# Fitting a nanobody to a polar patch of HypC

This site on the hydrogenase assembly protein HypC, from the Patescibacteria group, mixes charged and amide side chains with a tryptophan and a few aliphatic residues. Water already satisfies exposed polar groups, so a binder has to replace the hydrogen bonds it displaces while also fitting the nonpolar surface.

Target sequence: MCLATPTKVIKIKNQWADVESRNHRHQVSLSLLKNIKIGDYLLIHDDLAIKKVQKKEAEEILNIINEPNR

Starting nanobody: EVQLVESGGGLVQAGGSLRLSCAASGFTFSNYDMDWYRQAPGKQRVVVASIYTDGDTYYSNSVKGRFTISRDNAKNTVYLQMNSLKPEDTAVYYCAADDASKPRVTGPDYWGQGTQVTVSS

Co-folded model of the target and the binder:
């Protein structure tokens, strides 16, 4: 089992989102999710967003896993 | 009546190429963003490429560099050029359309019936 790192949505265009985690940006598909907006945190597998997590949960996971967000 | 009719699917050996076409009717084609989705056996349907009314394109990482989406507004047709095909590209490929003038919505407004692509090793 992999622990997926929460990744923040910074731009949305229909079924695609640009996401960012720690100065790394990439595109993911929103095909499996609904009602995603800029600022949401997502769990990503490959280039598919698989789950939305609440901001509070995302920040807790990030604090556990690694370095402070900047 | 809105119709999206895919064609160009078939059986091809790994490393080969196919070109899918999707002929659209029943709506103002130039006002719609167009997508190709695929659904592999036992998997959920996911978008692999999109082309927007402004010409911007998006690709999944699994097809980037191998697939090219294009559109011809004069022919009301969207294309997917698929090169360097792999067995994992085996799926039913669906054409889909999203009205670019609407507020953000989830999921396409219209779907085609799909065309089967099978890539043998």
């Amino acid at each position: 089992m992999c622990l997926a790192t929460p990744t923040k949505v910074i731009k949305i265009k229909n079924q695609w989102a640009d996401v960012e985690s720690r100065n790394h940006r990439h595109q993911v598909s929103l095909s499996l999710l609904k009602n995603i907006k800029i600022g949401d945190y997502l769990l990503i597998h490959d280039d598919l967003a698989i789950k939305k997590v609440q901001k509070k949960e995302a920040e807790e996971i990030l604090n556990i896993i690694n370095e402070p967000n900047r | 009546e809105v119709q999206l009719v895919e064609s160009g699917g078939g059986l091809v050996q790994a490393g080969g190429s196919l070109r899918l076409s999707c002929a659209a009717s029943g709506f103002t084609f130039s006002n719609y963003d167009m997508d190709w989705y695929r659904q592999a056996p036992g998997k959920q349907r996911v978008v692999v490429a999109s082309i927007y009314t402004d010409g911007d394109t998006y690709y999944s990482n699994s097809v980037k560099g191998r697939f090219t989406i294009s559109r011809d507004n004069a022919k009301n047709t969207v294309y997917l050029q698929m090169n360097s095909l792999k067995p994992e590209d085996t799926a039913v490929y669906y054409c889909a359309a999203d009205d670019a003038s609407k507020p953000r919505v989830t999921g396409p407004d219209y779907w085609g019936q799909g065309t089967q692509v099978t890539v043998s090793s």

All structures and binding effects here, however plausible, are computed rather than measured. Numbering runs sequentially along each chain, without an antibody scheme. HypC residues are marked "target", and all others belong to the binder. The parent is the best design so far, initially the starting nanobody, which has no reliably modelled pose.

## Round 1: D54->Q

With D54->Q in CDR2, the binder is predicted to hold the target less tightly. The substitution trades a negative charge for a longer, neutral amide, but neither design docks convincingly, so contacts cannot explain the loss. The parent stays.

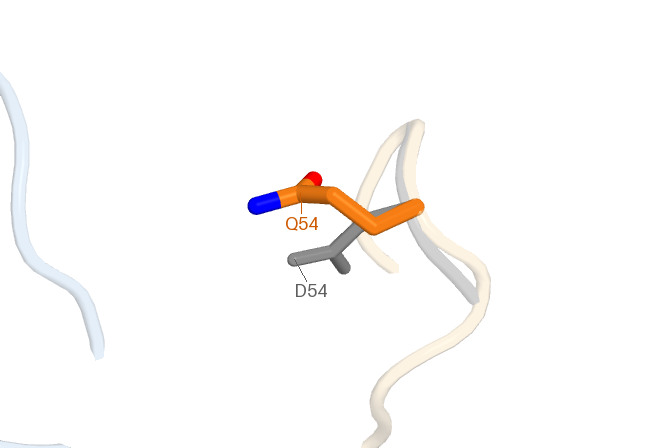
D54->Q with the old binder laid onto the new pose, old side chain gray and new orange; target residues, blue in close-ups, are too distant to be drawn here. Throughout, dashed lines are the polar contacts of just the one model drawn; the text counts only contacts that most of the models share.

## Round 2: D56->S + R104->I

With D56->S + R104->I in place, predicted binding is weaker than the parent's. CDR2 loses an acid and CDR3 a base. The pose remains uncertain, leaving no structural explanation, and both substitutions are dropped.

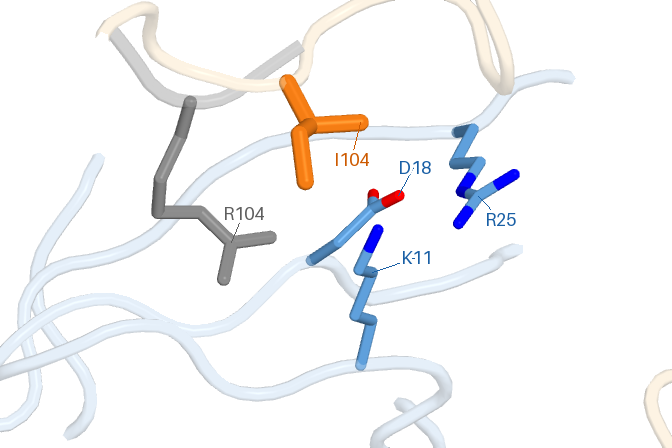
R104->I near target K11, D18 and R25, with the old binder laid onto the new pose.

## Round 3: D54->W + Y58->W

Next is D54->W + Y58->W, which is computed to bind more weakly than the parent. Tryptophans offer plenty of surface to bury, yet adding them to CDR2 yields no dependable pose. The starting design remains the parent.

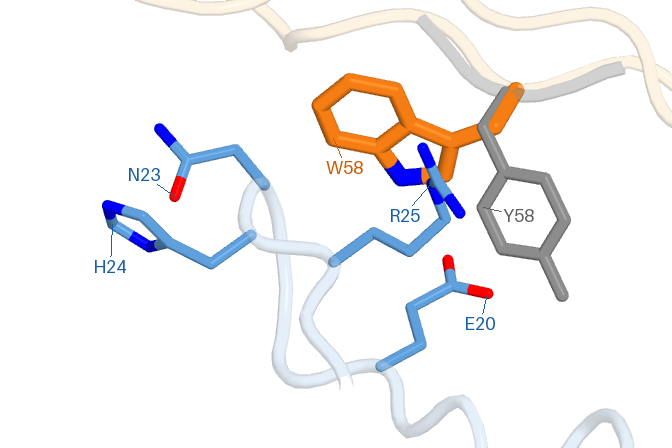
Y58->W near target E20, N23, H24 and R25, with the old binder laid onto the new pose.

## Round 4: D33->N + R104->E

Following D33->N + R104->E, the target is expected to be bound better than by the parent. A credible pose emerges, in which N33 in CDR1 grazes target N14 and E104 in CDR3 forms a salt bridge with target K37.

The charge reversal plausibly helps, since arginine would repel that lysine, but its effect cannot be separated from that of N33. Both carry forward.

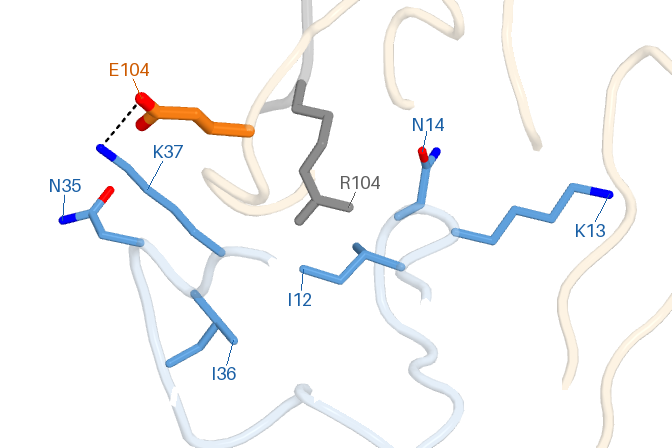
R104->E with target I12, K13, N14, N35, I36 and K37.

## Round 5: N33->R + Y58->F

With N33->R + Y58->F, the binder is predicted to bind far less tightly, and its pose becomes uncertain. In the parent, N33 sits beside target N14 and Y58 rests against target K13, W16 and Q27. Arginine may be too bulky or too positive there, or the tyrosine hydroxyl may matter. Neither substitution is kept.

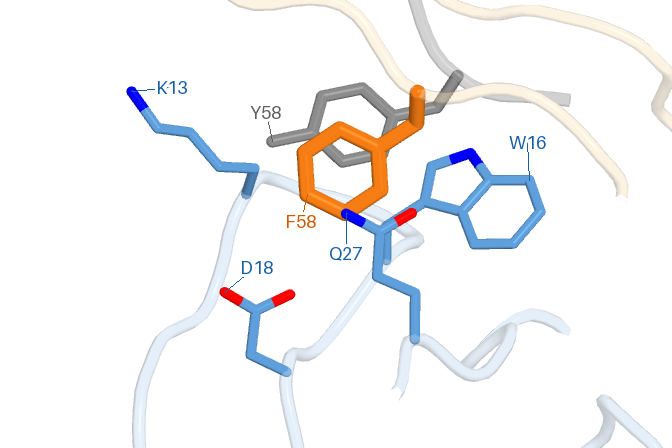
Y58->F with target K13, W16, D18 and Q27.

## Round 6: Y59->P

With Y59->P in CDR2, modelled binding is far weaker than the parent's. Y59 makes a backbone hydrogen bond to target Q27, whereas the variant cannot be placed reliably. Proline lacks an amide hydrogen and restricts the main chain, so it probably disrupts that backbone arrangement. Y59 stays.

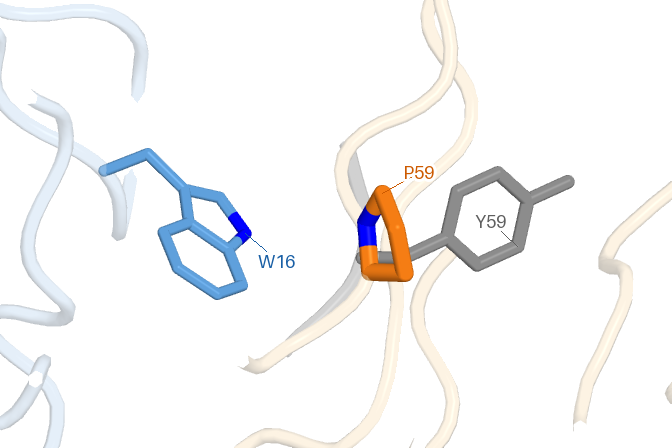
Y59->P with target W16.

## Round 7: Y52->Q

The Y52->Q variant is predicted to bind more strongly and becomes the parent. In CDR2, Y52 hydrogen-bonds to the backbone of target K13 and lies against target K13, N14 and W16. Q52 retains only the packing against that lysine.

The salt bridge from D56 to target K13 also disappears, as does the contact between Y58 and target Q27. These losses do not explain the improvement.

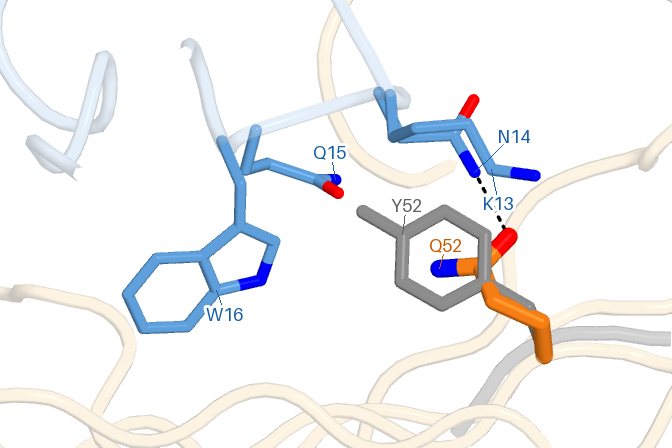
Y52->Q with target K13, N14, Q15 and W16.

## Round 8: D35->T + D54->L + Y58->I

Following D35->T + D54->L + Y58->I, binding is expected to be far worse, with no trustworthy pose. In the parent, D35 in CDR1 only brushes target Q15, D54 only brushes target K13, and Y58 leans on target K13 and W16. Shorter, branched isoleucine may fail to cover that surface, though losing either acid could also contribute. The parent stands.

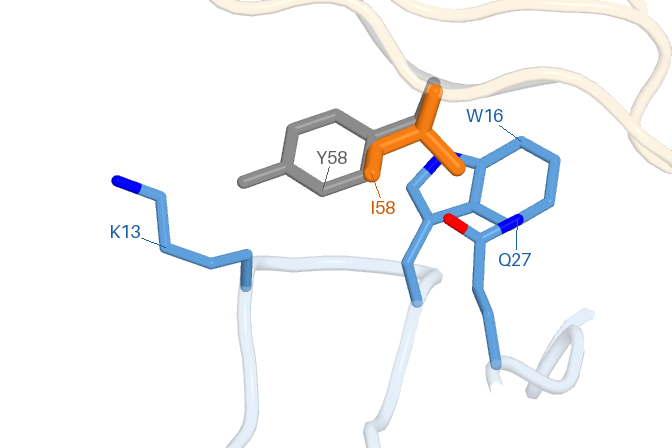
Y58->I near target K13, W16 and Q27, with the variant laid onto the earlier design's pose.

## Round 9: D35->L + D54->E

With D35->L + D54->E, the binder is modelled as binding less tightly. Both glancing contacts nevertheless grow: L35 packs against target Q15, and E54 reaches target K13 for a salt bridge. Meanwhile, S50 in CDR2 stops packing against target W16.

That loss, or leucine's inability to hydrogen-bond with the target glutamine, may outweigh the gains. The pair is discarded.

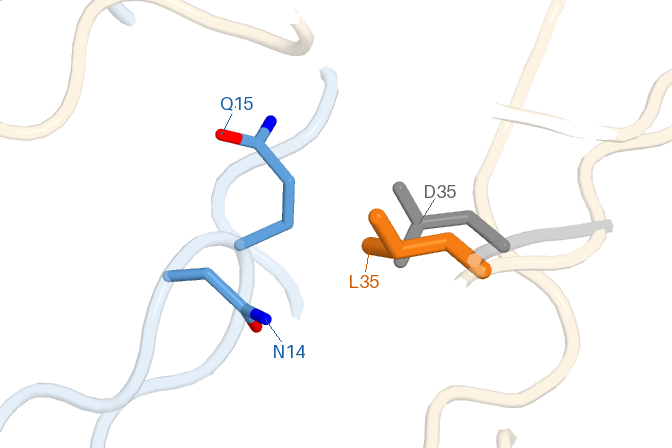
D35->L with target N14 and Q15.

## Round 10: Q52->Y + Y58->R

With Q52->Y + Y58->R in place, predicted binding is stronger, and both carry forward. Y52 keeps the packing against target K13 and restores the hydrogen bond to its backbone, while D56 regains its salt bridge to that lysine. Where Y58 contacts target K13 and W16, R58 lies along target W16 and Q27 and pairs with target D18.

This design differs from the round 4 design only at position 58, so arginine is favored over tyrosine in that background. It probably suits the spot because it can both cover an aromatic ring and reach a carboxylate.

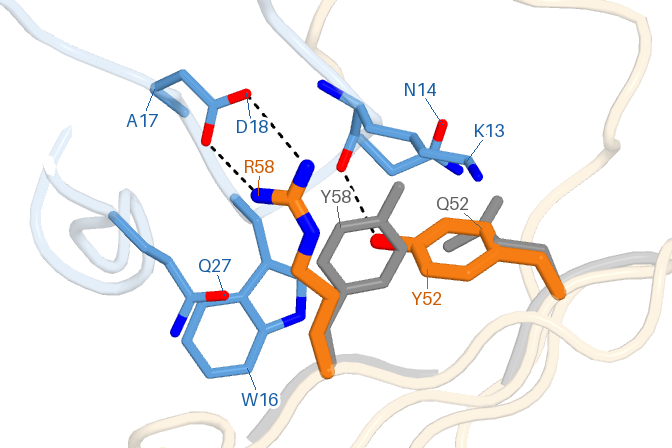
Q52->Y + Y58->R with target K13, N14, W16, A17, D18 and Q27.

## Round 11: D98->T + D99->N

Next is D98->T + D99->N in CDR3, computed to bind about as strongly as the parent. D98 packs against target N14 and hydrogen-bonds to it, while T98 merely skims target N14 and Q15. N99 loses the faint contact that D99 has with target N14.

Y52 gains packing against that asparagine, perhaps compensating. Neither acid looks essential, but the parent is retained.

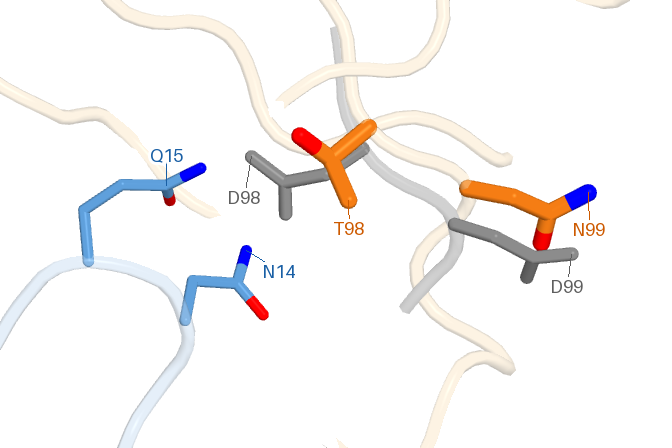
D98->T + D99->N with target N14 and Q15.

## Round 12: T53->V + D98->T + G107->L

Following T53->V + D98->T + G107->L, the target is expected to be bound better, making this the new parent. Position 53 in CDR2 has no lasting target contact before or after. T98 gives up the hydrogen bond to target N14 but still packs there. In CDR3, L107 rests against target K34, which glycine does not engage.

Elsewhere, K102 and P103 gain backbone hydrogen bonds with target N14, and framework N61 gains a hydrogen bond to target D46. CDR3 may be settling into a better shape, although no single substitution can take the credit.

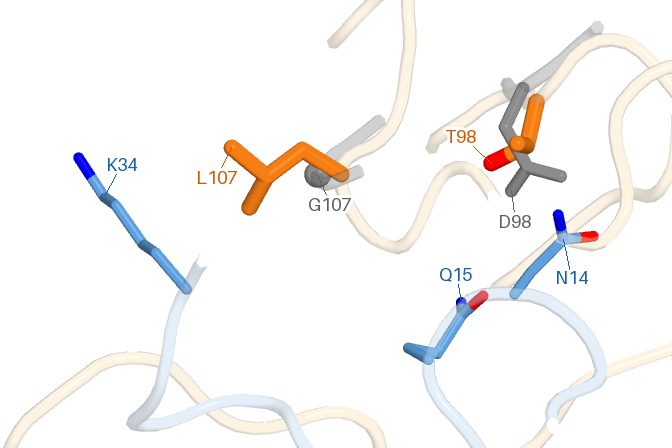
D98->T + G107->L with target N14, Q15 and K34.

## Round 13: L107->D

With L107->D, the binder is predicted to hold the target about as tightly. Packing against target K34 gives way to a salt bridge, and N61 loses its hydrogen bond to target D46. Lysine offers both a hydrocarbon stem and a charged tip, which may be why either partner serves. The parent keeps L107.

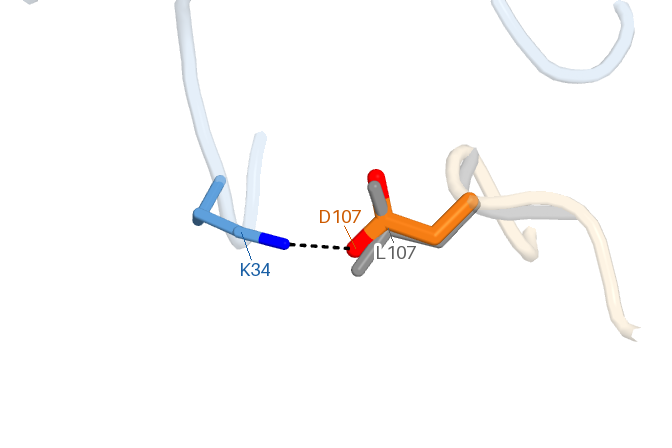
L107->D with target K34.

## Round 14: Y52->E + T98->A

With Y52->E + T98->A in place, computed binding is weaker than the parent's. E52 still lies against target K13 but exchanges the hydrogen bond to its backbone for a salt bridge. A98 hardly reaches target N14, where T98 packs.

Hydrogen bonds from P103 to target N14 and from N61 to target D46 are also lost. Alanine may leave CDR3 poorly supported, though E52 could share the blame. Both are dropped.

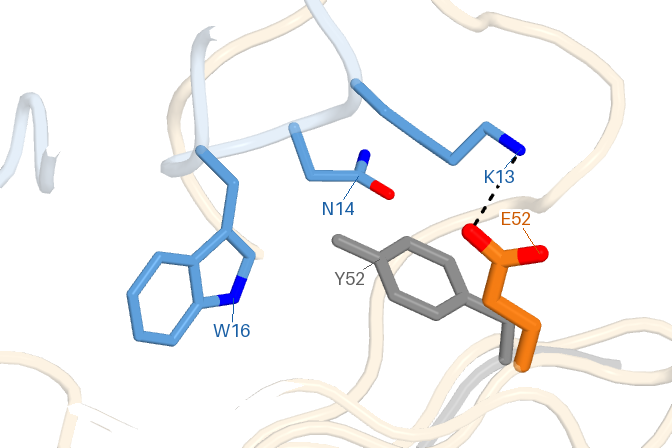
Y52->E with target K13, N14 and W16.

## Round 15: D35->T + S50->W + Y59->W

The D35->T + S50->W + Y59->W variant is predicted to bind far more weakly and has no settled pose. In the parent, D35 hydrogen-bonds to target Q15, S50 packs against and hydrogen-bonds to target W16, and Y59 makes its backbone bond to target Q27.

Tryptophan in place of a small interface serine could well clash, but all three substitutions put polar contacts at risk. None is kept.

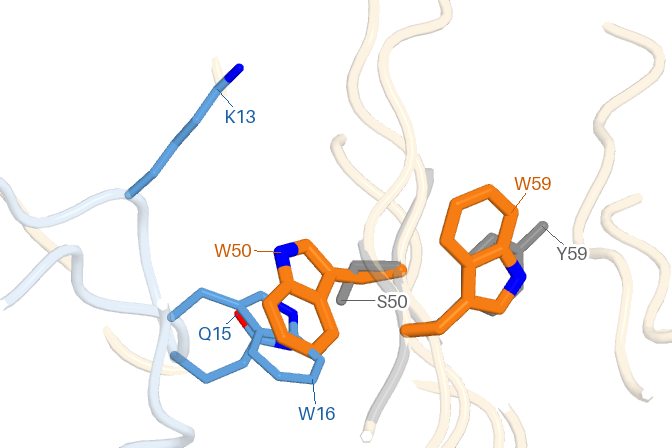
S50->W + Y59->W near target K13, Q15 and W16, with the variant laid onto the earlier design's pose.

## Round 16: Y59->W + P103->H

Following Y59->W + P103->H, the target is expected to be bound worse than by the parent. W59 preserves the backbone bond to target Q27. H103, however, loses proline's backbone bonds with target N14, K102 loses its own, and N61 no longer bonds to target D46.

Proline may be shaping CDR3 for those backbone contacts, though it is not tested alone. The parent is unchanged.

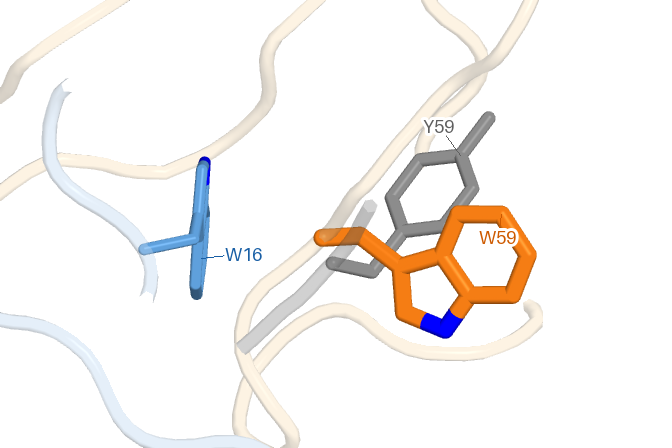
Y59->W with target W16.

## Round 17: Y52->E + T98->H

With Y52->E + T98->H, the binder is modelled as binding about as tightly, so the parent stays. E52 again trades the hydrogen bond to target K13 for a salt bridge, while D56 loses its bridge to that lysine. H98, like T98, packs against target N14.

Only position 98 differs from round 14, and histidine fares better than alanine, suggesting that this position needs enough bulk to reach the target asparagine.

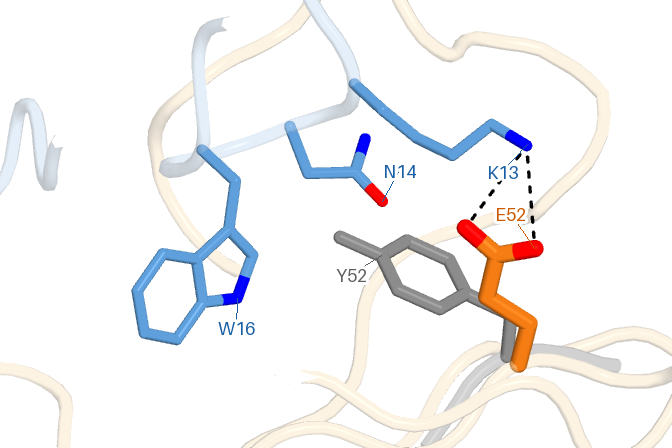
Y52->E with target K13, N14 and W16.

## The resulting design

The best design comes from round 12 and carries D33->N + T53->V + Y58->R + D98->T + R104->E + G107->L. It is predicted to bind far better than the start, with a confidently modelled interface.

Final sequence: EVQLVESGGGLVQAGGSLRLSCAASGFTFSNYNMDWYRQAPGKQRVVVASIYVDGDTRYSNSVKGRFTISRDNAKNTVYLQMNSLKPEDTAVYYCAATDASKPEVTLPDYWGQGTQVTVSS

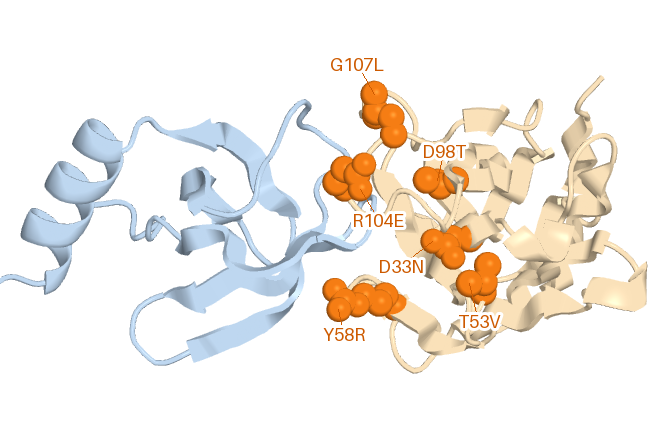
The whole final complex, with the target pale blue, the binder pale orange and side chains that differ from the start as orange spheres.

## What this target wants from a binder

The predictions favor a binder that surrounds target K13 through W16 with hydrogen bonds and close packing. N33, T98, T106 and the backbone of K102, P103 and V105 engage target N14. D35 and Y37 bond to target Q15, and the small, polar S50 meets target W16. Framework residues contribute too, with Q44, V46 and V47 around target S31 and L32, and N61 beside target D46 and D47.

Arginine is favored at 58, where it spans target W16 and D18. Y52 and D56 engage target K13, although glutamine at 52 does better than tyrosine alongside Y58. Position 98 seems to need more than alanine, and 107 accepts leucine or aspartate against target K34. E104 arrives with the first credible pose but is absent from the final contacts.

The clearest thing to avoid is proline at 59. Arginine at 33, threonine or leucine at 35, tryptophan at 50, isoleucine at 58 and histidine at 103 are also suspect, though each appears only in combination. An added salt bridge does not reliably improve predicted binding, so weigh it against the packing and backbone hydrogen bonds it may displace.